A binder at this site has to cover a hydrophobic patch of leucines, alanines and a methionine, laid out mostly along helices, while coping with the aspartates and arginines around it. The target is an SCP domain-containing protein from Chitinophagaceae, possibly a single domain of it. Every structure and every conclusion about binding here comes from computational prediction, not measurement.

Target sequence: MVIVMLPACRKENHIERTVKSEMLAAVNALRQSGCACGSTQMPAVKPLRWNDTLALAALAHARDMNANNYFSHISPGGTSPIQRAIMLGYSGKYVTENIAKGYTSIKPLMQAWLQSEEHCKAMMDSAQTAIGAANVNSYWVQEFGH

The starting design, a 66-residue minibinder: QPEAYFSRRERELFEEFIRRYYPNAEFVVTLDPNGDAVLWVYENGNPILKIDRRGFKRFLRLYLKR

Folding the sequences together gives this model.
């Protein structure tokens, strides 16, 4: 009998701690368990996958809001969330967006979005398959797509 | 040849923007069969974005040249 030497265990004992890893994990934790969005009980839904084009669209919007001192889904240049994504090469047809201002970390931000019925429903939408997110200073953007 | 399709100044603005999120991003220009240029963005060998000249010019005008 030949003894086969097994490969050493890989050190994958934590998720990369960045906006990407923390935001994706936080949203997918809600999606895995289900949650109440206002008076609506949202069932568990499939996890989202990270999409780099949506993340860069989120960064562009967060940067623009910060630089030009506005807070809106529609930029002063007239672009919507889906138009920003398409400009950067996004292949999907649908994008929805959550924005927030005044947060410096993900945990209190996620609590605030969870407690807002419309934002909560955006995170729990069963039709969405992808997420990208970013922040610039205290401006935060989530882009959900399919 | 890349500057014939994506000027050096415009690429520098775009690369600075991308590197805010992806500091190690690498950029490659390819031509499709019609000769139309596409800019590919890679992060640690993984493709993360591709953009054609139309999207690139519009994005620069609306978000990077203001």
């Amino acid at each position: 009998m030949v003894i086969v030497m097994l490969p050493a265990c890989r050190k994958e004992n934590h998720i990369e701690r960045t906006v990407k890893s923390e935001m994706l994990a936080a949203v997918n934790a809600l999606r895995q368990s289900g949650c109440a969005c206002g008076s609506t009980q949202m069932p568990a839904v499939k996890p989202l996958r990270w999409n780099d084009t949506l993340a860069l669209a989120a960064l562009a919007h967060a940067r623009d809001m910060n630089a030009n001192n506005y807070f809106s889904h529609i930029s002063p240049g007239g672009t919507s969330p889906i138009q920003r994504a398409i400009m950067l090469g996004y292949s999907g047809k649908y994008v929805t967006e959550n924005i927030a201002k005044g947060y410096t970390s993900i945990k209190p931000l996620m609590q605030a979005w969870l407690q807002s019925e419309e934002h909560c429903k955006a995170m729990m939408d069963s039709a969405q398959t992808a997420i990208g997110a970013a922040n610039v200073n205290s401006y935060w953007v989530q882009e959900f797509g399919h | 040849q890349p500057e014939a399709y994506f000027s050096r100044r415009e690429r520098e603005l775009f690369e600075e923007f991308i590197r805010r999120y992806y500091p190690n991003a690498e950029f490659v220009v390819t031509l499709d069969p019609n000769g139309d240029a596409v800019l590919w963005v890679y992060e640690n060998g993984n493709p993360i974005l591709k953009i054609d000249r139309r999207g690139f010019k519009r994005f620069l005008r609306l978000y990077l040249k203001r």

The binder meets the target with its first helix (F17, I18, R20, Y21), the loop after it (Y22), its third strand (I48, L49, I51), and its second helix and tail (R58, F59, L62, Y63, R66). All changes are to the binder, and target residues are labelled as such. Each mutant is made from the running best and compared with it, beginning with the starting design.

On the matter of L49I+R58L, predicted binding suffers badly. In the starting design, L49 on the third strand lies against target L56 and L88, and R58 on the second helix rests on target M87. The mutant has no reliable placement on the target. Isoleucine branches closer to the backbone than leucine does, and leucine lacks arginine's reach and charge, but the effects of the two changes cannot be separated.

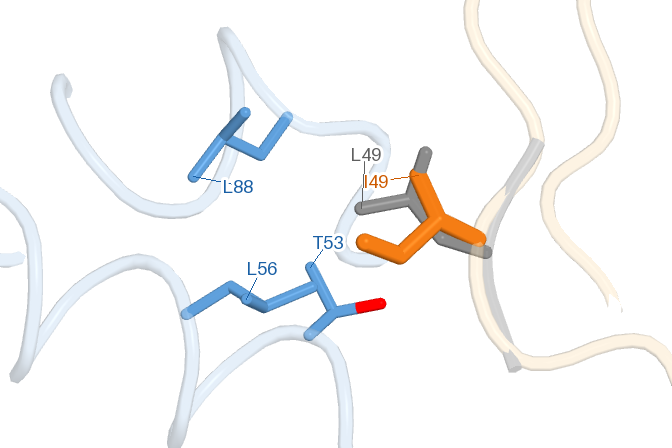
L49I laid onto the earlier pose near target T53, L56 and L88, with the old side chain gray, the new one orange and target residues blue. Only one of the repeated predictions is pictured each time, with dashes for its possible hydrogen bonds; the description keeps to bonds found in a majority of the models.

Y21L against the running best gives a large predicted advantage to the running best. Y21, on the first helix, covers target A55, L59 and A134 and hydrogen-bonds to the backbone of target A133. With leucine, the complex becomes uncertain. Leucine is hydrophobic but shorter and unable to make that bond, which suggests that the spot calls for tyrosine's ring, its hydroxyl or both.

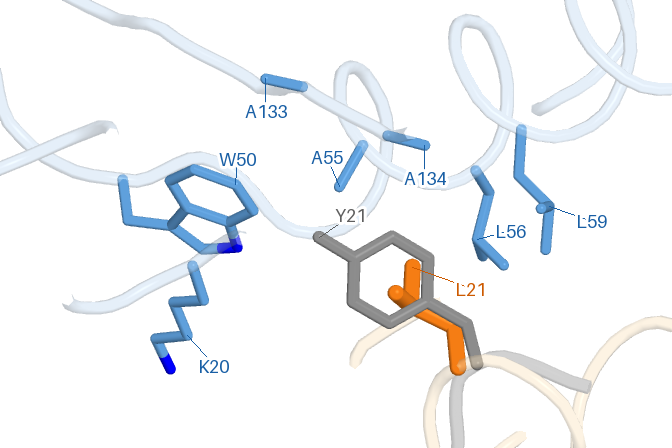
Y21L among target K20, W50, A55, L56, L59, A133 and A134.

The modelled grip of Y63E+R66E on the target loosens sharply. Y63, on the second helix, lies against target A60, D64 and R84 and hydrogen-bonds to target T79, while R66 forms a salt bridge with target D64. No dependable pose remains. The pair removes an aromatic ring and brings negative charges toward an aspartate, and either could explain the loss.

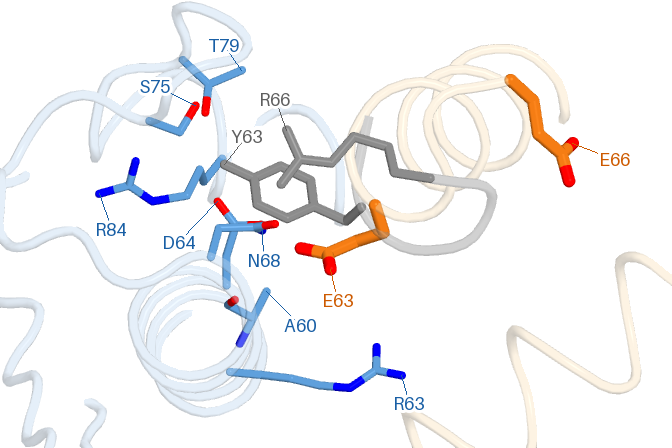
Y63E+R66E laid onto the earlier pose, with target A60, R63, D64, N68, S75, T79 and R84.

With N24D applied, binding is expected to be greatly reduced. N24 sits in the loop after the first helix and has no lasting contact with the target, yet the aspartate mutant cannot be placed with confidence. The contacts do not explain this result.

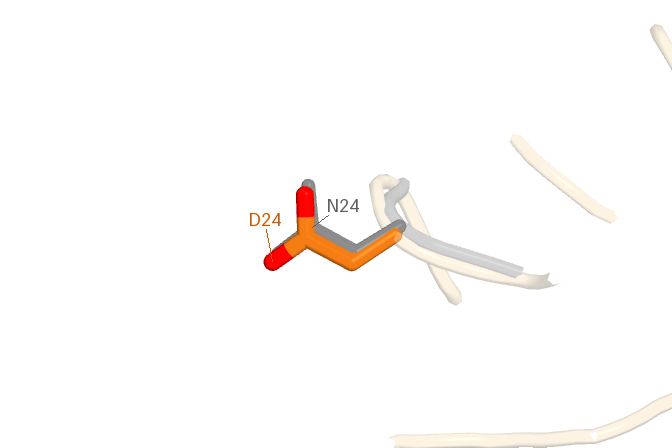
N24D laid onto the earlier pose, with no target residue near enough to draw.

For I51A, the model reports severely impaired binding. I51, on the third strand, touches target L88, and with alanine the binder finds no convincing position. Trimming the side chain to a methyl group may leave a gap, at the interface or within the binder's own packing.

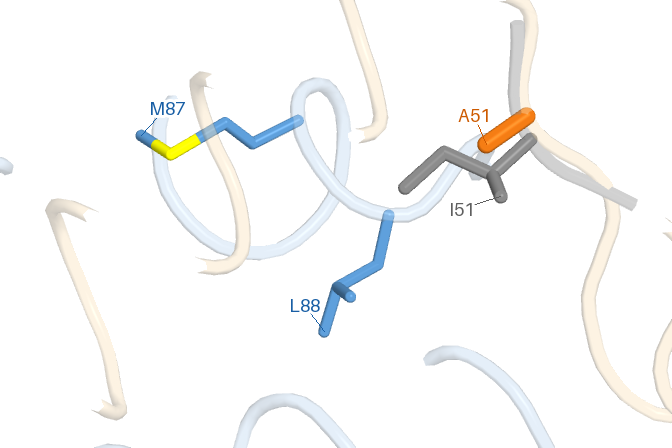
I51A laid onto the earlier pose beside target M87 and L88.

As for F59I, predicted binding suffers heavily. From the second helix, F59 spans target A60, M87 and L88, much of the hydrophobic patch. The isoleucine mutant yields no trustworthy complex. A compact, branched side chain probably cannot cover the same surface as a flat ring, however hydrophobic it is.

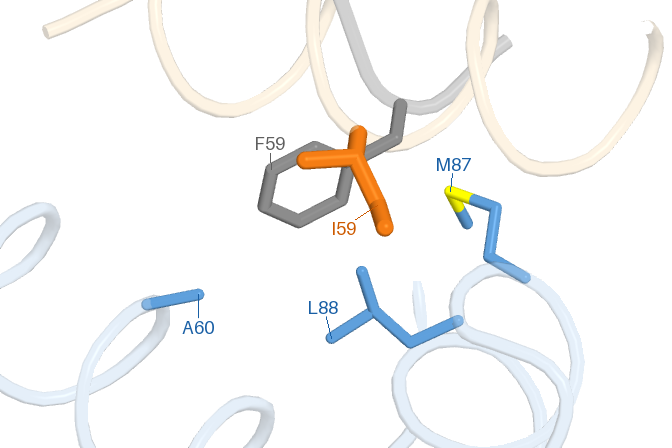
F59I laid onto the earlier pose, facing target A60, M87 and L88.

Between F17Y and the running best, the predicted advantage lies firmly with the running best. F17 reaches from the first helix onto target L56, L59 and A60, and the tyrosine version has no settled pose. The only addition is a hydroxyl, which may lack room or a hydrogen-bond partner among these nonpolar side chains.

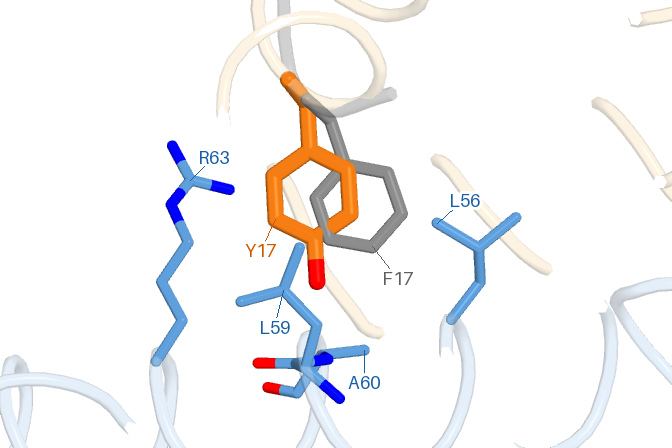
F17Y laid onto the earlier pose, with target L56, L59, A60 and R63.

The computed grip of L49F+Y63R loosens drastically. A bulky ring replaces the leucine that meets target L56 and L88, and a flexible cation replaces the tyrosine that lies on target A60, D64 and R84 and bonds to target T79. The mutant's placement is unreliable. Crowding at 49 and repulsion from target R84 are both plausible, and this mutant cannot distinguish them.

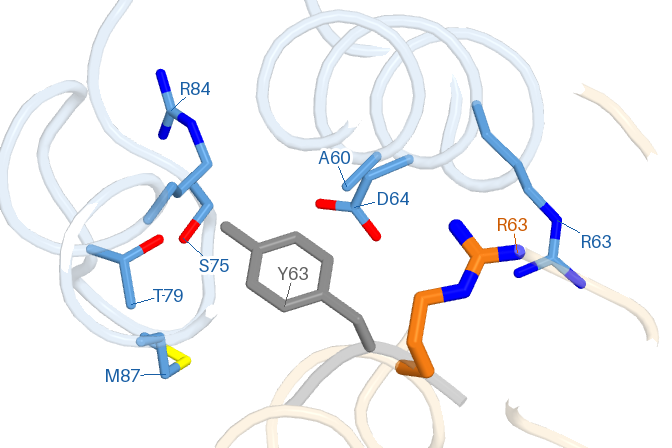
Y63R laid onto the earlier pose, with target A60, R63, D64, S75, T79, R84 and M87.

With L49V+F59M in place, predicted binding is much reduced. Both residues normally touch target L88, with L49 also reaching target L56 and F59 reaching target A60 and M87. The replacements stay hydrophobic, but no credible pose emerges. Losing the ring at 59 would fit the F59I result, although valine's share is unknown.

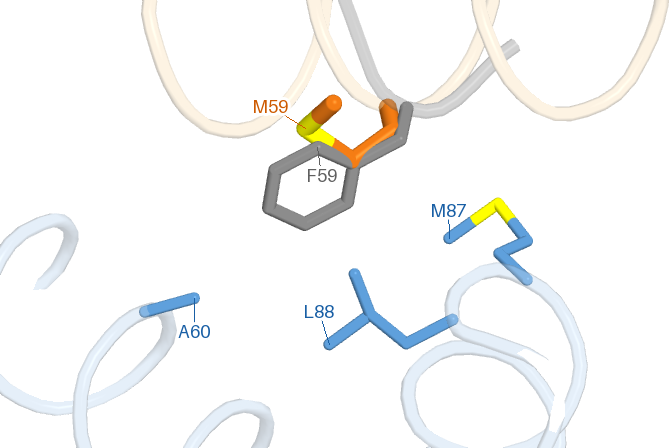
F59M beside target A60, M87 and L88.

Model output for R20E shows greatly improved binding. R20, on the first helix, holds a positive charge close to target R63. Glutamate forms a salt bridge with that same arginine and also rests against target L59, while the neighbouring binder residue Y21 gains contact with target W50. Turning a repulsion into an attraction beside the hydrophobic patch is the likely reason for the gain. R20E is carried forward as the running best.

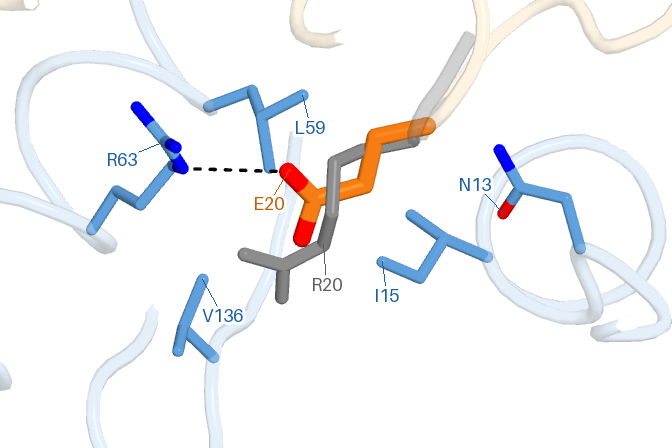
R20E with target N13, I15, L59, R63 and V136.

In the case of I51F, predicted binding suffers severely. The isoleucine next to target L88 gives way to a larger, rigid ring, and the pose is no longer dependable. Since alanine also fares badly here, the position seems to need a particular size and shape, perhaps for the binder's own fold.

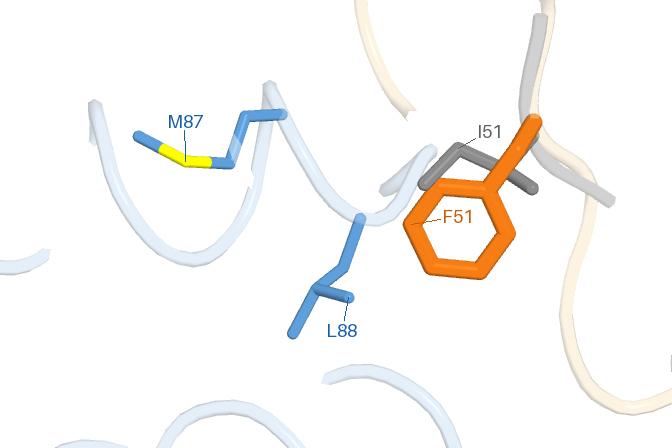
I51F laid onto the earlier pose beside target M87 and L88.

Set against the running best, L49A has the predicted advantage. By now L49 leans only on target L88, and alanine just grazes target T53, L56 and L88. Around it the interface rearranges: binder F14 reaches target L88, binder I48 reaches target L56, and the backbone of binder K50 hydrogen-bonds to the backbone of target L88. Binder I51 loses contact with target L88, as does binder L62 with target M87.

The small side chain apparently lets the strand settle closer to the target. The earlier replacements at 49 are all larger than alanine, though each comes with a second change and without R20E. The running best becomes R20E+L49A.

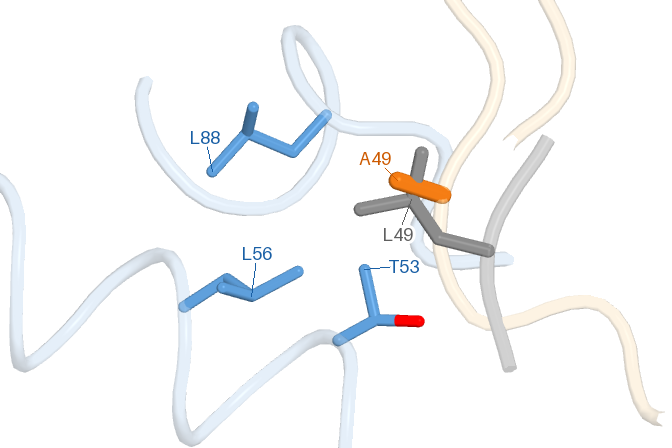
L49A with target T53, L56 and L88.

The modelled grip of G55N+K57E tightens. Both positions are on the second helix. G55 only brushes target M87, whereas asparagine has a side chain to lay against it. Position 57 makes no persistent target contact as either lysine or glutamate. The added packing is the visible difference, but an effect of K57E on the helix or on overall charge cannot be excluded. Both changes join R20E+L49A in the running best.

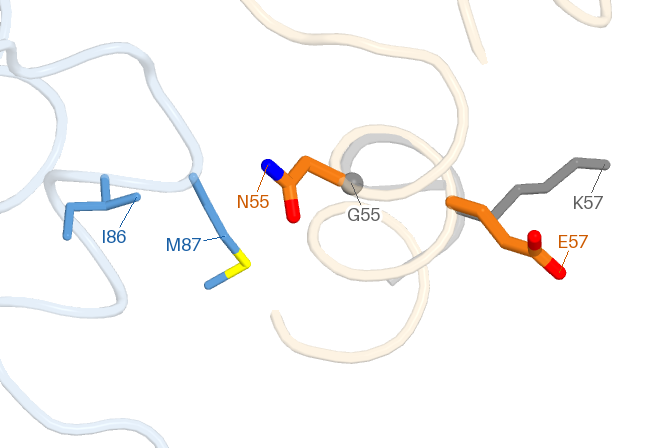
G55N+K57E near target I86 and M87.

With A37G applied, binding is predicted to be reduced. Position 37, on the second strand, has no regular contact with the target before or after, so the interface offers no explanation. Glycine's flexibility may make the binder's sheet less stable.

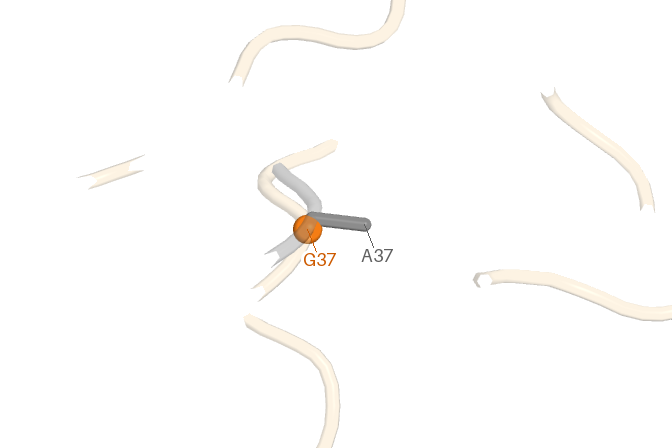
A37G, with no target residue near enough to draw.

For F14P, the model gives strongly impaired binding. F14, on the first helix, has rested on target L88 since L49A, and the proline mutant has no reliable pose. Proline removes the ring and lacks the backbone NH that a helix uses for hydrogen bonding, so it probably disturbs both the contact and the helix carrying F17, E20 and Y21.

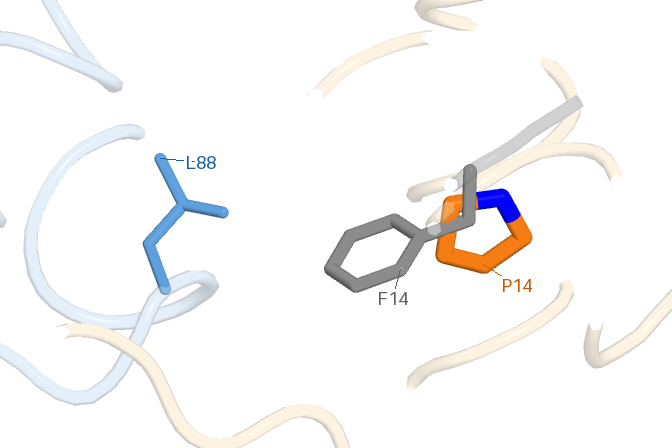
F14P beside target L88.

When it comes to E20Y+R58P, predicted binding suffers greatly. E20 pairs with target R63, touches target L59 and makes a hydrogen bond involving backbone with target N13, while R58 lies on target M87. The mutant cannot be positioned with any certainty. Tyrosine gives up the negative charge and proline interrupts the second helix, and either might be enough.

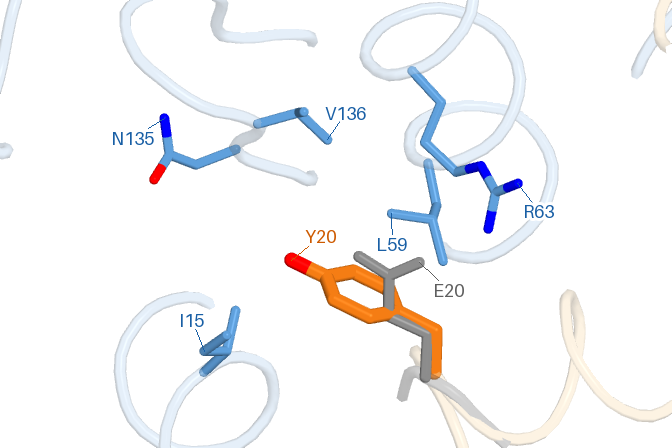
E20Y laid onto the earlier pose, with target I15, L59, R63, N135 and V136.

R66N against the running best is roughly a tie in predicted binding. In this design the terminal R66 hydrogen-bonds to target N68, having started out paired with target D64, and asparagine only skims target N68. Meanwhile binder Y21 regains contact with target A55 and moves its hydrogen bond from the backbone of target N135 to that of target A133. The tail's bond appears dispensable, or is offset by this adjustment. The running best keeps R66.

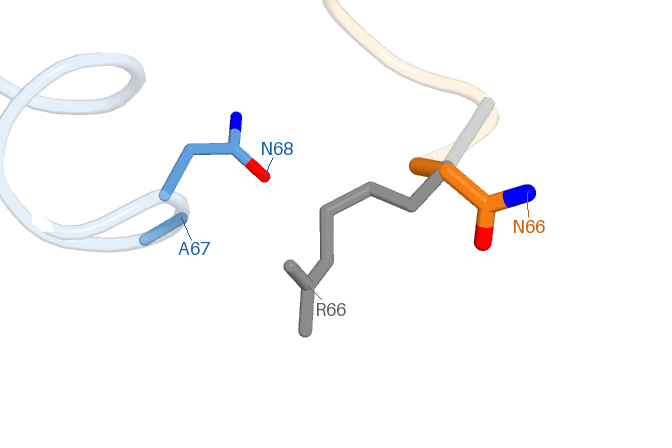
R66N near target A67 and N68.

The computed grip of L62Y+Y63R loosens dramatically. L62 now sits at the fringe, lightly touching target D64, G77 and T79, while Y63 still lies on target A60, D64 and R84 and bonds to target T79. No convincing complex forms. Every mutant lacking Y63 fares badly, which points to its ring and hydroxyl, but each carries another change, here the extra bulk at 62.

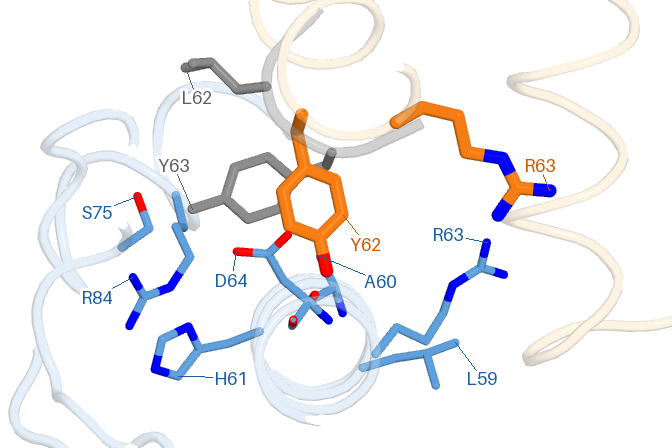
L62Y+Y63R laid onto the earlier pose, with target L59, A60, H61, R63, D64, S75 and R84.

With Y21N applied, binding is expected to be far weaker. Y21 in the running best lies against target I15, E16, L59 and A134 and hydrogen-bonds to the backbone of target N135. In the mutant the binder shifts position, and asparagine merely grazes target D64. Binder F14 leaves target L88, binder E20 leaves target L59, and binder K50 loses its backbone bond to target G89. As neither leucine nor asparagine substitutes, tyrosine probably anchors this end by combining a broad ring with a far-reaching hydroxyl.

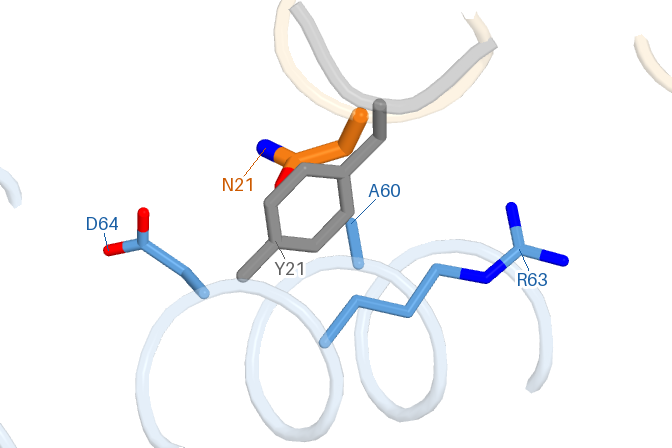
Y21N with the old binder laid onto the new pose, near target A60, R63 and D64.

The best design overall is R20E+L49A+G55N+K57E, with a confidently modelled interface and far better predicted binding than the starting design.

Its sequence: QPEAYFSRRERELFEEFIREYYPNAEFVVTLDPNGDAVLWVYENGNPIAKIDRRNFERFLRLYLKR

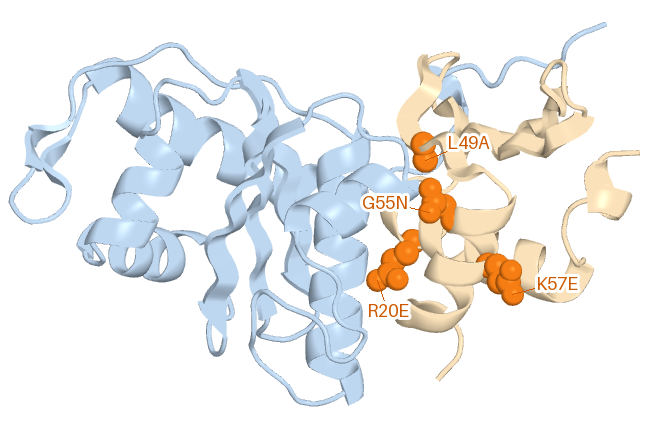
The whole final complex, with the target pale blue, the binder pale orange and the side chains that differ from the start as orange spheres.

For this target, the predictions favor aromatic cover over the hydrophobic patch: phenylalanine at binder position 17 on target L56, L59 and A60, and at 59 on target A60, M87 and L88, supported by F14 on target L88 and I18 on target L56. At the margins they favor tyrosines that both pack and hydrogen-bond, most clearly Y21 against the target backbone and probably Y63 at target T79. Binder Y22 does the same at target D52, though it is untested.

They also favor an acid at binder position 20, opposite target R63, and a small residue at 49, which appears to let binder K50 bond backbone to backbone with target L88 and G89. Binder N55 and R58 cover target M87, although N55 is supported only together with E57. Position 66 tolerates asparagine as well as arginine.

The predictions argue against a positive charge facing target R63, an added hydroxyl at binder position 17, nonaromatic replacements at 21 and 59, and proline in the interface helices. They also favor keeping binder I51, N24 and A37, where changes are costly even though these residues make no steady contact with the target in the final design.